Nanobody design against a Paenibacillus deaminase-domain protein

The starting design was a 126-residue nanobody that sat with all three CDR loops against helices and loops of its target, a CMP/dCMP-type deaminase domain-containing protein from Paenibacillus. Every structure and outcome described here was computed, not measured.

Target sequence: MSRHKKFIAFCLKKARKNRIDNYRLAATIIKGGRVIAVGVNSNKAGCLIDPLYENKGVHAELDALCKLSEKQIKGSIMYVAGWSKANNMITSKPCPKCQEYMKKFDLKAVYYSMPNGEYEELTI

Starting design: QVQLVESGGGLVQAGDSLRLSCAASGRHFSMFAMGWFRQALGKEREFVAVIEQTGKTTYYTDSVKGRFTISRDNAKNTVYLQMNSLKPEDTAVYYCARQRDPLDTNLSEPSSYAYWGQGTQVTVSS

Predicted structure:
Amino acid sequence: MSRHKKFIAFCLKKARKNRIDNYRLAATIIKGGRVIAVGVNSNKAGCLIDPLYENKGVHAELDALCKLSEKQIKGSIMYVAGWSKANNMITSKPCPKCQEYMKKFDLKAVYYSMPNGEYEELTI
Amino acid sequence: QVQLVESGGGLVQAGDSLRLSCAASGRHFSMFAMGWFRQALGKEREFVAVIEQTGKTTYYTDSVKGRFTISRDNAKNTVYLQMNSLKPEDTAVYYCARQRDPLDTNLSEPSSYAYWGQGTQVTVSS
């Protein structure tokens, strides 16, 4: 069984538990075969906790990354997965701004879920 | 809450060097880009340099390229500006600033920064 498919399934479970009244995304960060961070999208700044952060909604990817140091992120793998408000699996490709942000860190790879429960690798 | 405190300014002669430091308080310093801006008497605040989150990527305004070096130490929550070959035209109050939105890529505009220090005066005499 693919390790990628196993981690996508884990990420889907985390996303489904998200209580936001909208689409529900999760990002999980793996290093050495272990989950080292989980982030979810929210209408709040998440772990940033910054009253001047003008975008009060935070993306799951950023929420996961902000829990780690740059040394922890280096060489890690991120998985992103999500559900529509109607509880259907969606294409969970990180947005262009999150892609540019992720390029600043030395992630080994990024994978995102597809509606059929499969996944694709993000080219960054 | 984030507070930024600049230090290292002073009066020097043309050709001298100065190193500015900016100590940041608060959480998640390494998730944000940091910038240096300056404001000369009677002028608007202008971009000097920016350093991205990990320190790998820097940008400078043309007039300081090759003379100024921005760096950061994420373990110490500190950003630096090494200013070499100073000219009278570099005379200004220098401000440290922290990025407002970590996803914002337009880092040369003052409006992209949420937190500012009080500034440190640099005066370069001929």
């Amino acid at each position: 069984m693919s390790r990628h498919k196993k981690f996508i399934a884990f990420c889907l479970k985390k996303a489904r538990k998200n209580r936001i009244d909208n689409y529900r995304l999760a990002a999980t960060i793996i290093k050495g075969g272990r989950v080292i961070a989980v982030g979810v999208n929210s209408n709040k700044a998440g772990c940033l906790i910054d009253p001047l952060y003008e975008n009060k909604g935070v993306h799951a990817e950023l929420d996961a990354l902000c829990k780690l140091s740059e040394k922890q992120i280096k060489g890690s793998i991120m998985y992103v997965a999500g559900w529509s408000k109607a509880n259907n699996m969606i294409t969970s490709k990180p947005c262009p701004k999150c892609q540019e942000y992720m390029k600043k860190f030395d992630l080994k790879a990024v994978y995102y879920s597809m509606p059929n429960g499969e996944y694709e690798e993000l080219t960054i | 809450q984030v507070q930024l405190v600049e230090s290292g300014g002073g009066l020097v002669q043309a050709g001298d060097s100065l190193r500015l430091s900016c100590a940041a308080s608060g959480r998640h310093f390494s998730m944000f880009a940091m910038g240096w801006f300056r404001q000369a008497l009677g002028k608007e605040r202008e971009f000097v340099a920016v350093i991205e989150q990990t320190g790998k990527t820097t940008y400078y305004t043309d007039s300081v390229k090759g003379r100024f070096t921005i760096s950061r130490d994420n373990a110490k929550n500190t950003v630096y500006l090494q200013m070499n070959s100073l000219k009278p035209e570099d005379t200004a109050v220098y401000y440290c600033a922290r990025q407002r939105d970590p996803l914002d890529t337009n880092l040369s505009e003052p409006s992209s920064y949420a937190y500012w220090g009080q500034g440190t005066q640099v005066t370069v005499s001929s």

Numbering is sequential along each chain, with no antibody scheme. In CDR1, H28 touched target C47 and L48, while M31 lay against target L65, C66 and Y101. CDR2 met target E70, Y101 and K104 to D106. In CDR3, L103 nestled among target L62, K97, C98 and Y101, while R98 and Y115 engaged target D50.

Step 1. The nanobody mutations were S30F+K56R+A114G. S30 in CDR1 had no stable contact, K56 in CDR2 formed a salt bridge with target D106, and A114 in CDR3 touched target L52. The variant ranked higher and became the best design so far. F30 lay against target L68, S69, E70, I73 and F105. R56 kept the salt bridge and added a hydrogen bond to the target's K104 backbone, while G114 only grazed target L52. Covering a partly hydrophobic patch with a ring plausibly helped, though no mutation was tested alone.

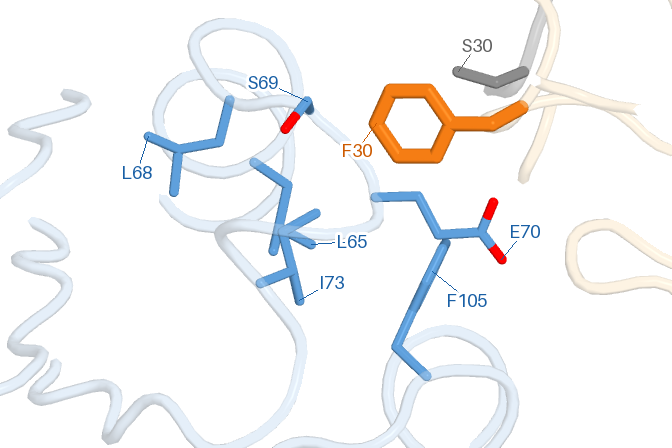
S30F beside target L68, S69, E70, I73 and F105, with the old side chain gray, the new one orange and target residues blue. Dashes in these pictures mark polar contacts in a single prediction; the text follows the consensus of the predictions, so the two can differ.

Step 2. F30N+R100N+D101S replaced that ring and two CDR3 residues touching target Y53. The result ranked far lower. It could not be placed reliably, perhaps because a small, polar asparagine cannot cover target I73 and F105 as phenylalanine did.

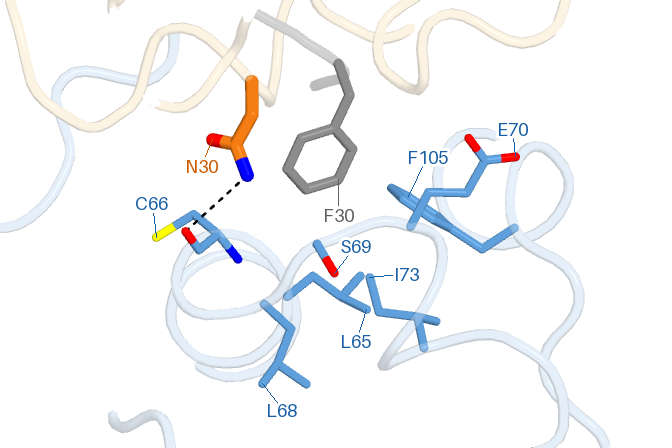
F30N near target L68, E70, I73 and F105.

Step 3. F30M+Q53R+R100Y changed the same ring, the CDR2 glutamine against target Y101, K104 and F105, and the arginine on target Y53. These mutations were expected to hurt badly. No dependable pose emerged, so repulsion between the new R53 and target K104 is only a possibility.

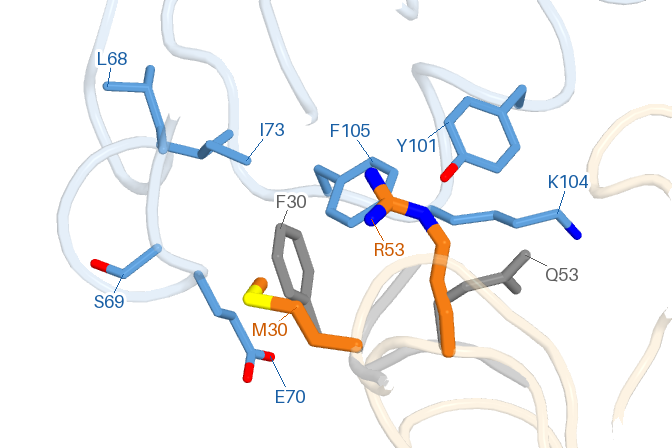
F30M+Q53R laid onto the earlier pose, near target I73, Y101, K104 and F105.

Step 4. In T54W+R100S+G114S, the CDR2 threonine had touched target F105 and hydrogen-bonded to the K104 backbone, while R100 met target Y53 and G114 grazed target L52. The ranking fell sharply. The nanobody's placement was uncertain; tryptophan may have been too bulky for the threonine's space.

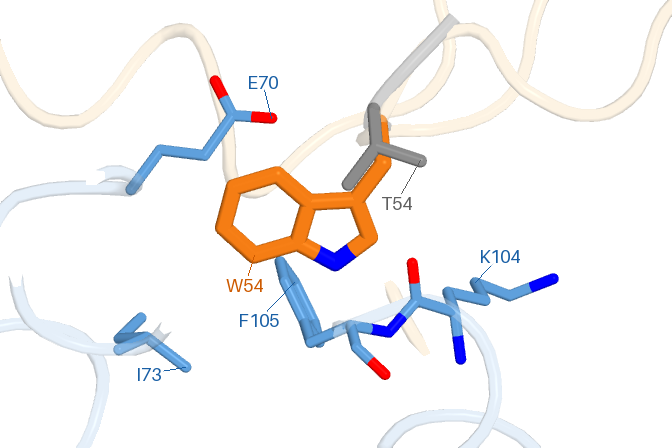
T54W laid onto the earlier pose, among target E70, I73, K104 and F105.

Step 5. M31E+R56H+Y115H altered all three loops. M31 had contacted target L48, L65, C66 and Y101, R56 target K104 and D106, and Y115 target D50. This design ranked far lower. It sat differently, with H56 over at target L48, I49 and C66, and neither E31 nor H115 in lasting contact. The methionine's hydrophobic site probably could not accommodate a charge.

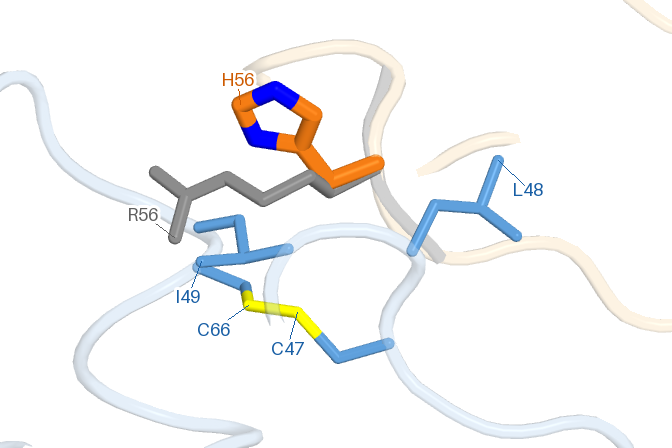
R56H near target L48, I49 and C66, with the old binder laid onto the new pose.

Step 6. Next came H28N+R56K+D101S. H28 had hydrogen-bonded to the backbone of target C47 and C66, R56 had held target K104 and D106, and D101 had touched target Y53. The set was expected to hurt considerably. N28 touched only target L48, and the nanobody's K56 kept just the salt bridge, although S101 still reached target Y53. The lost backbone hydrogen bonds may explain the drop.

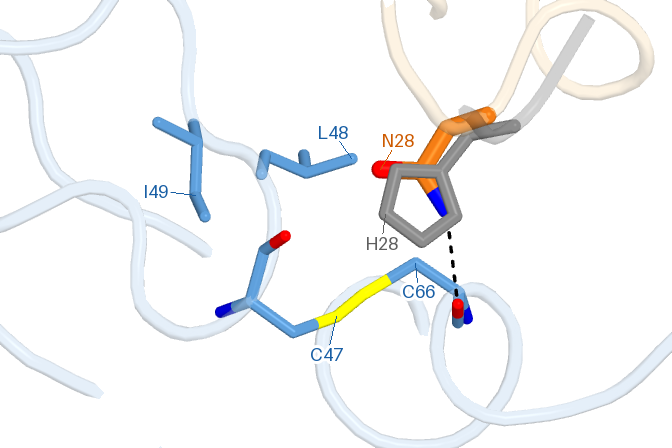
H28N beside target C47, L48, I49 and C66.

Step 7. F32D+E52K+Y115Q replaced a CDR1 ring on target L48, a CDR2 salt-bridge partner of target K104, and the tyrosine bonded to target D50. It ranked much lower, with no trustworthy pose. Putting an acid beside leucine and a lysine opposite another lysine could each have been costly.

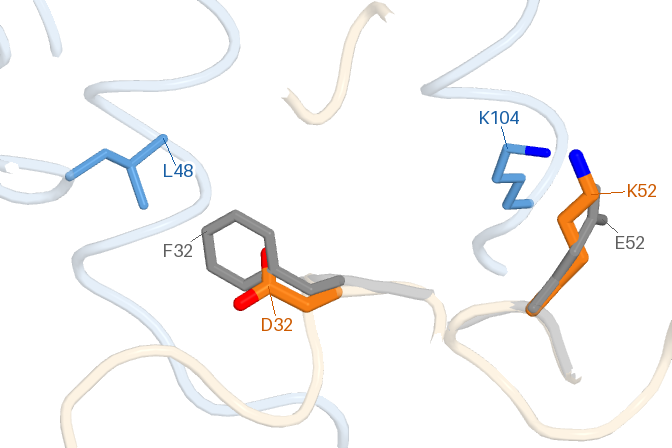
F32D+E52K laid onto the earlier pose, beside target L48 and K104.

Step 8. H28N+Q53P+P102V changed the histidine on target C47, L48 and C66, the glutamine on target Y101, K104 and F105, and a CDR3 proline on target L62 and Y101. The combination was expected to help, and all three mutations were carried forward. N28 hydrogen-bonded to the target's C66 backbone, P53 touched target K104, and V102 added target L48 to the proline's contacts. R100 gained a backbone-to-backbone hydrogen bond with target D50, suggesting a better-seated CDR3. Since H28N also appeared in step 6, it did not decide the outcome alone.

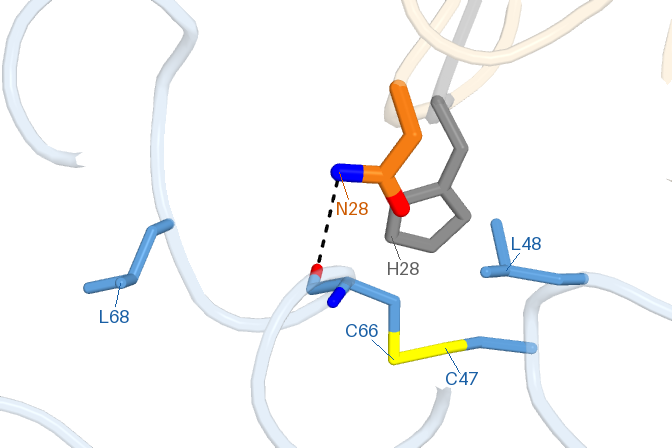
H28N beside target C47, L48, C66 and L68.

Step 9. F30E+T54H+Y115L replaced two residues resting on target E70 and F105, plus the tyrosine against target D50. It ranked far below the best design so far. The pose was unresolved, but a glutamate at position 30 might well be repelled by target E70.

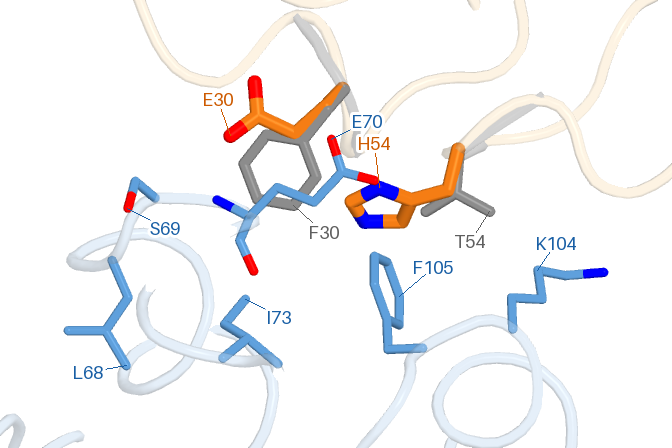
F30E+T54H laid onto the earlier pose, near target E70, I73, K104 and F105.

Step 10. Before F32Y+T54I+V102Y, F32 touched target L48, T54 target E70 and F105, and V102 target L48, L62 and Y101. The variant ranked much lower. Those contacts survived, and Y32 added hydrogen bonds to the target's C47 and L48 backbone, but the pose shifted and L103 lost target L62, C98 and Y101. The larger Y102 may have displaced its neighbor.

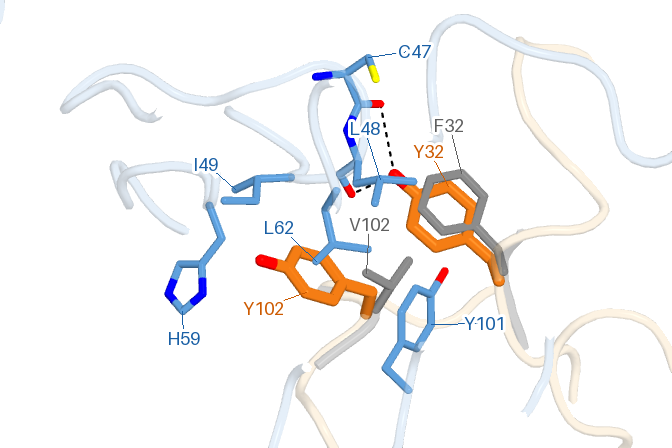
F32Y+V102Y among target C47, L48, L62 and Y101.

Step 11. F30S+R100K+V102R restored the original serine at the target's I73 and F105 patch, and changed the arginine on target D50 and Y53 and the valine on target L48, L62 and Y101. This was expected to hurt greatly. No clear pose formed, possibly because the ring was gone and R102 brought charge to a hydrophobic site.

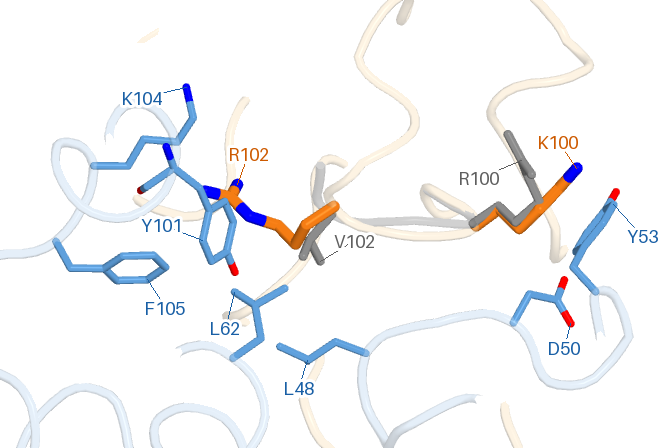
R100K+V102R laid onto the earlier pose, near target D50, Y53, L62 and Y101.

Step 12. F30M+T54S+R100E altered the pair on target E70 and F105 and the arginine against target D50 and Y53. A far lower ranking followed, without a reliable pose. Serine offers less packing surface than threonine, and E100 may have been repelled by target D50.

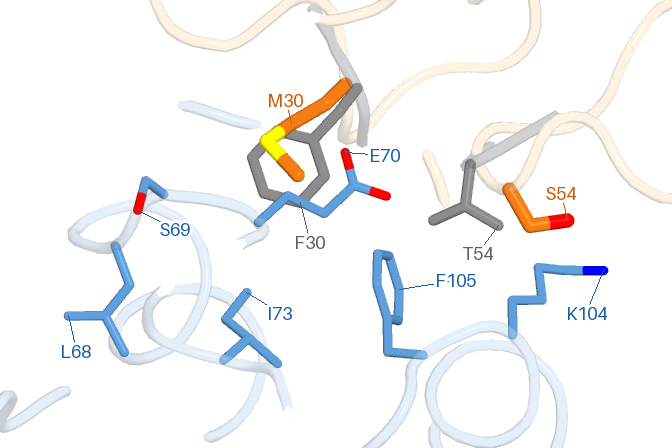
F30M+T54S laid onto the earlier pose, near target E70, I73 and F105.

Step 13. N28Q+F32W+T54I enlarged the asparagine bonded to target C66, the ring on target L48, and the threonine on target E70 and F105. The design ranked higher and took over as the best so far. Q28 hydrogen-bonded to the backbone of both target C66 and L68, W32 spanned target L48 and I49, and I54 kept the threonine's partners. Extra reach in CDR1 probably contributed. T54I, also present in step 10, was evidently tolerable here.

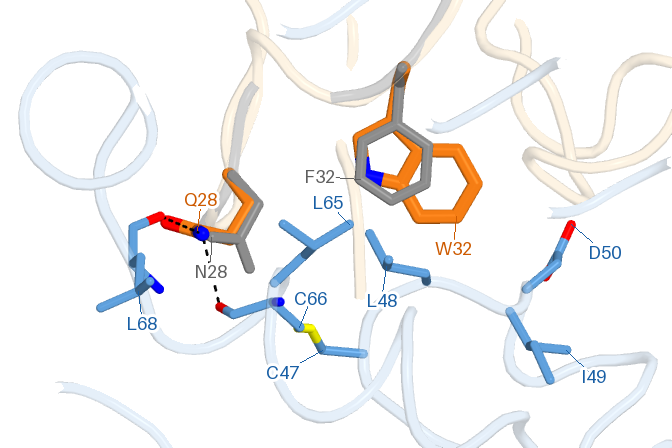
N28Q+F32W beside target L48, I49, C66 and L68.

Step 14. F30L+R56K+R100S replaced the ring on target S69, E70, I73 and F105, one arginine on target K104 and D106, and another on target D50 and Y53. Together they were expected to hurt severely. L30 reached only target S69, the nanobody's K56 retained only its salt bridge, and S100 hardly met the target. Q28 also lost its bond to target L68. The smaller side chains apparently loosened several contacts at once.

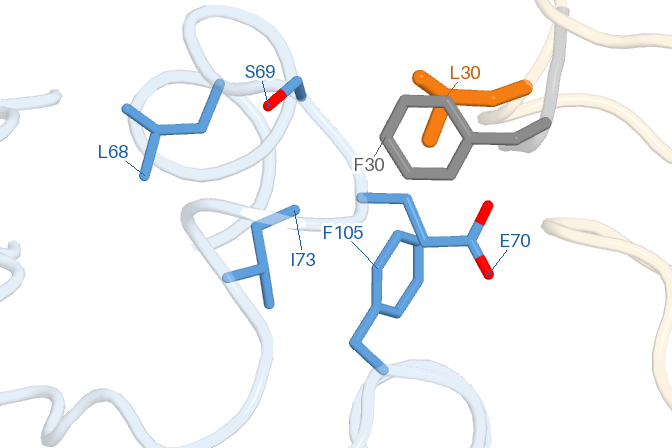
F30L beside target S69, E70, I73 and F105.

Step 15. F30L+D101S+L103A changed the same ring, an aspartate now salt-bridged to target K56, and the leucine among target L62, K97, C98 and Y101. It ranked far lower and could not be positioned with confidence. Alanine probably left the leucine's site underfilled.

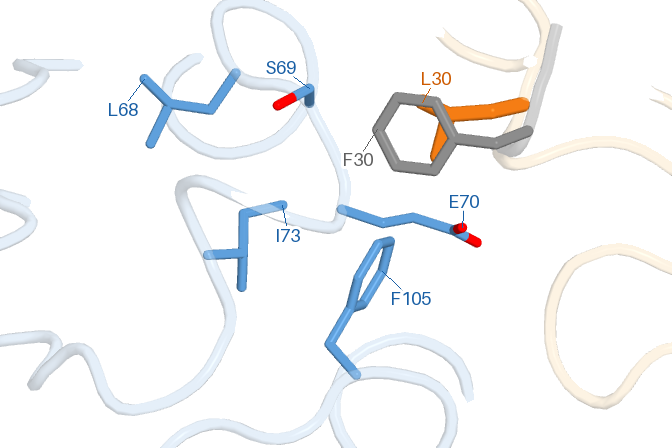
F30L near target L68, S69, I73 and F105.

Step 16. With Q28I+F30K+R100Y, the residues replaced were the glutamine bonded to target C66 and L68, the ring on target I73 and F105, and the arginine on target D50 and Y53. The ranking dropped steeply. The pose was uncertain, but isoleucine's side chain cannot form hydrogen bonds, and lysine seems a poor substitute for an aromatic ring.

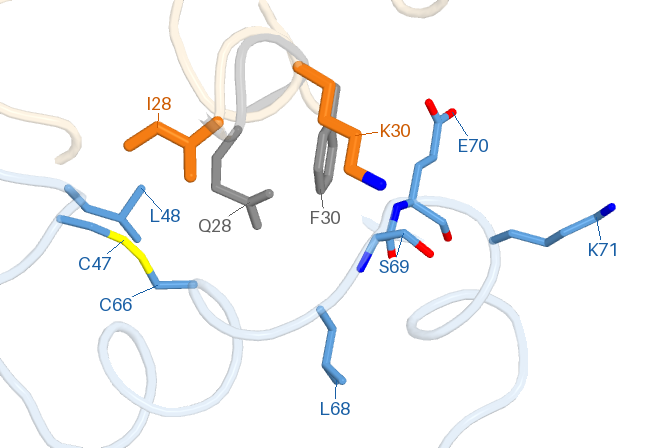
Q28I+F30K laid onto the earlier pose, near target C66, L68, S69 and E70.

Step 17. M31E+R100E+V102I changed the methionine on target L48, L65, C66 and F105, the arginine by target D50, and the valine on target L48, L62 and Y101. The variant ranked far lower, with no settled pose. One acid facing hydrophobic residues and another near target D50 are likelier causes than the conservative V102I.

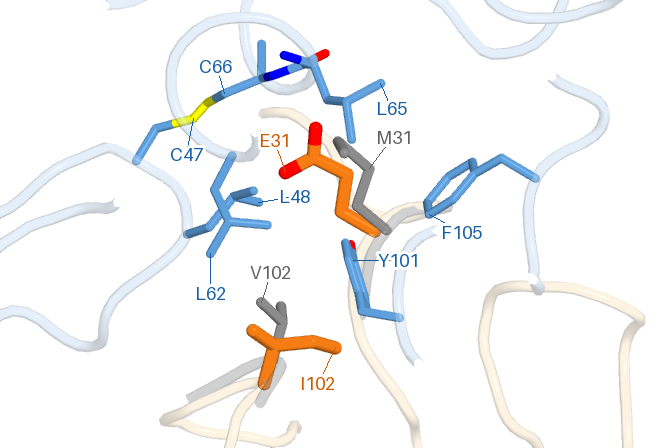
M31E+V102I laid onto the earlier pose, among target L48, L62, L65 and Y101.

The best design overall came from step 13 and ranked far higher than the start, with a confidently predicted interface. It carried H28Q+S30F+F32W+Q53P+T54I+K56R+P102V+A114G.

Final design: QVQLVESGGGLVQAGDSLRLSCAASGRQFFMWAMGWFRQALGKEREFVAVIEPIGRTTYYTDSVKGRFTISRDNAKNTVYLQMNSLKPEDTAVYYCARQRDVLDTNLSEPSSYGYWGQGTQVTVSS

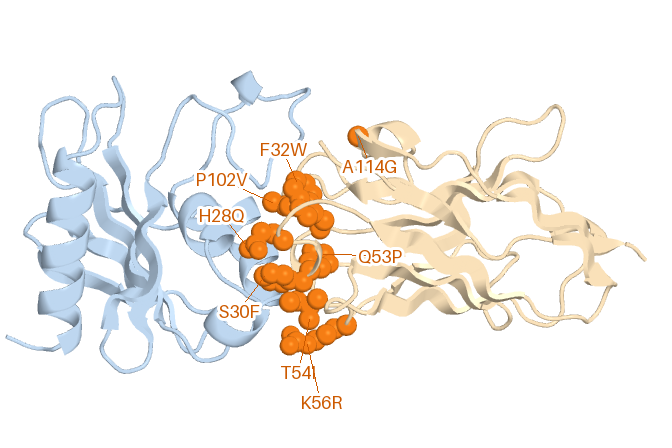
The final complex, with the target pale blue, the nanobody pale orange and side chains that differ from the start as orange spheres.

Because mutations always came in threes, preferences at single positions are inferences. The predictions favor a hydrophobic center: phenylalanine at nanobody position 30 against target I73 and F105, methionine at 31 against target L65 and C66, and tryptophan at 32 over target L48 and I49. A compact valine at 102 and leucine at 103 cover target L62 and Y101, while proline at 53 and isoleucine at 54 fit against target K104 and F105, respectively.

Around that center, they favor matched polar groups: Q28 reaching the target's C66 and L68 backbone, E52 opposite target K104, R56 opposite target D106, D101 opposite target K56, R100 and Y115 beside target D50, and framework N74 bonded to target E70. Every variant that replaced the nanobody's F30 or R100 ranked far lower, though the two often changed together. The predictions also argue against charge at nanobody positions 30 to 32, large side chains at 102, rings at 54, a shortened 103, and like charges facing target D50, E70 or K104.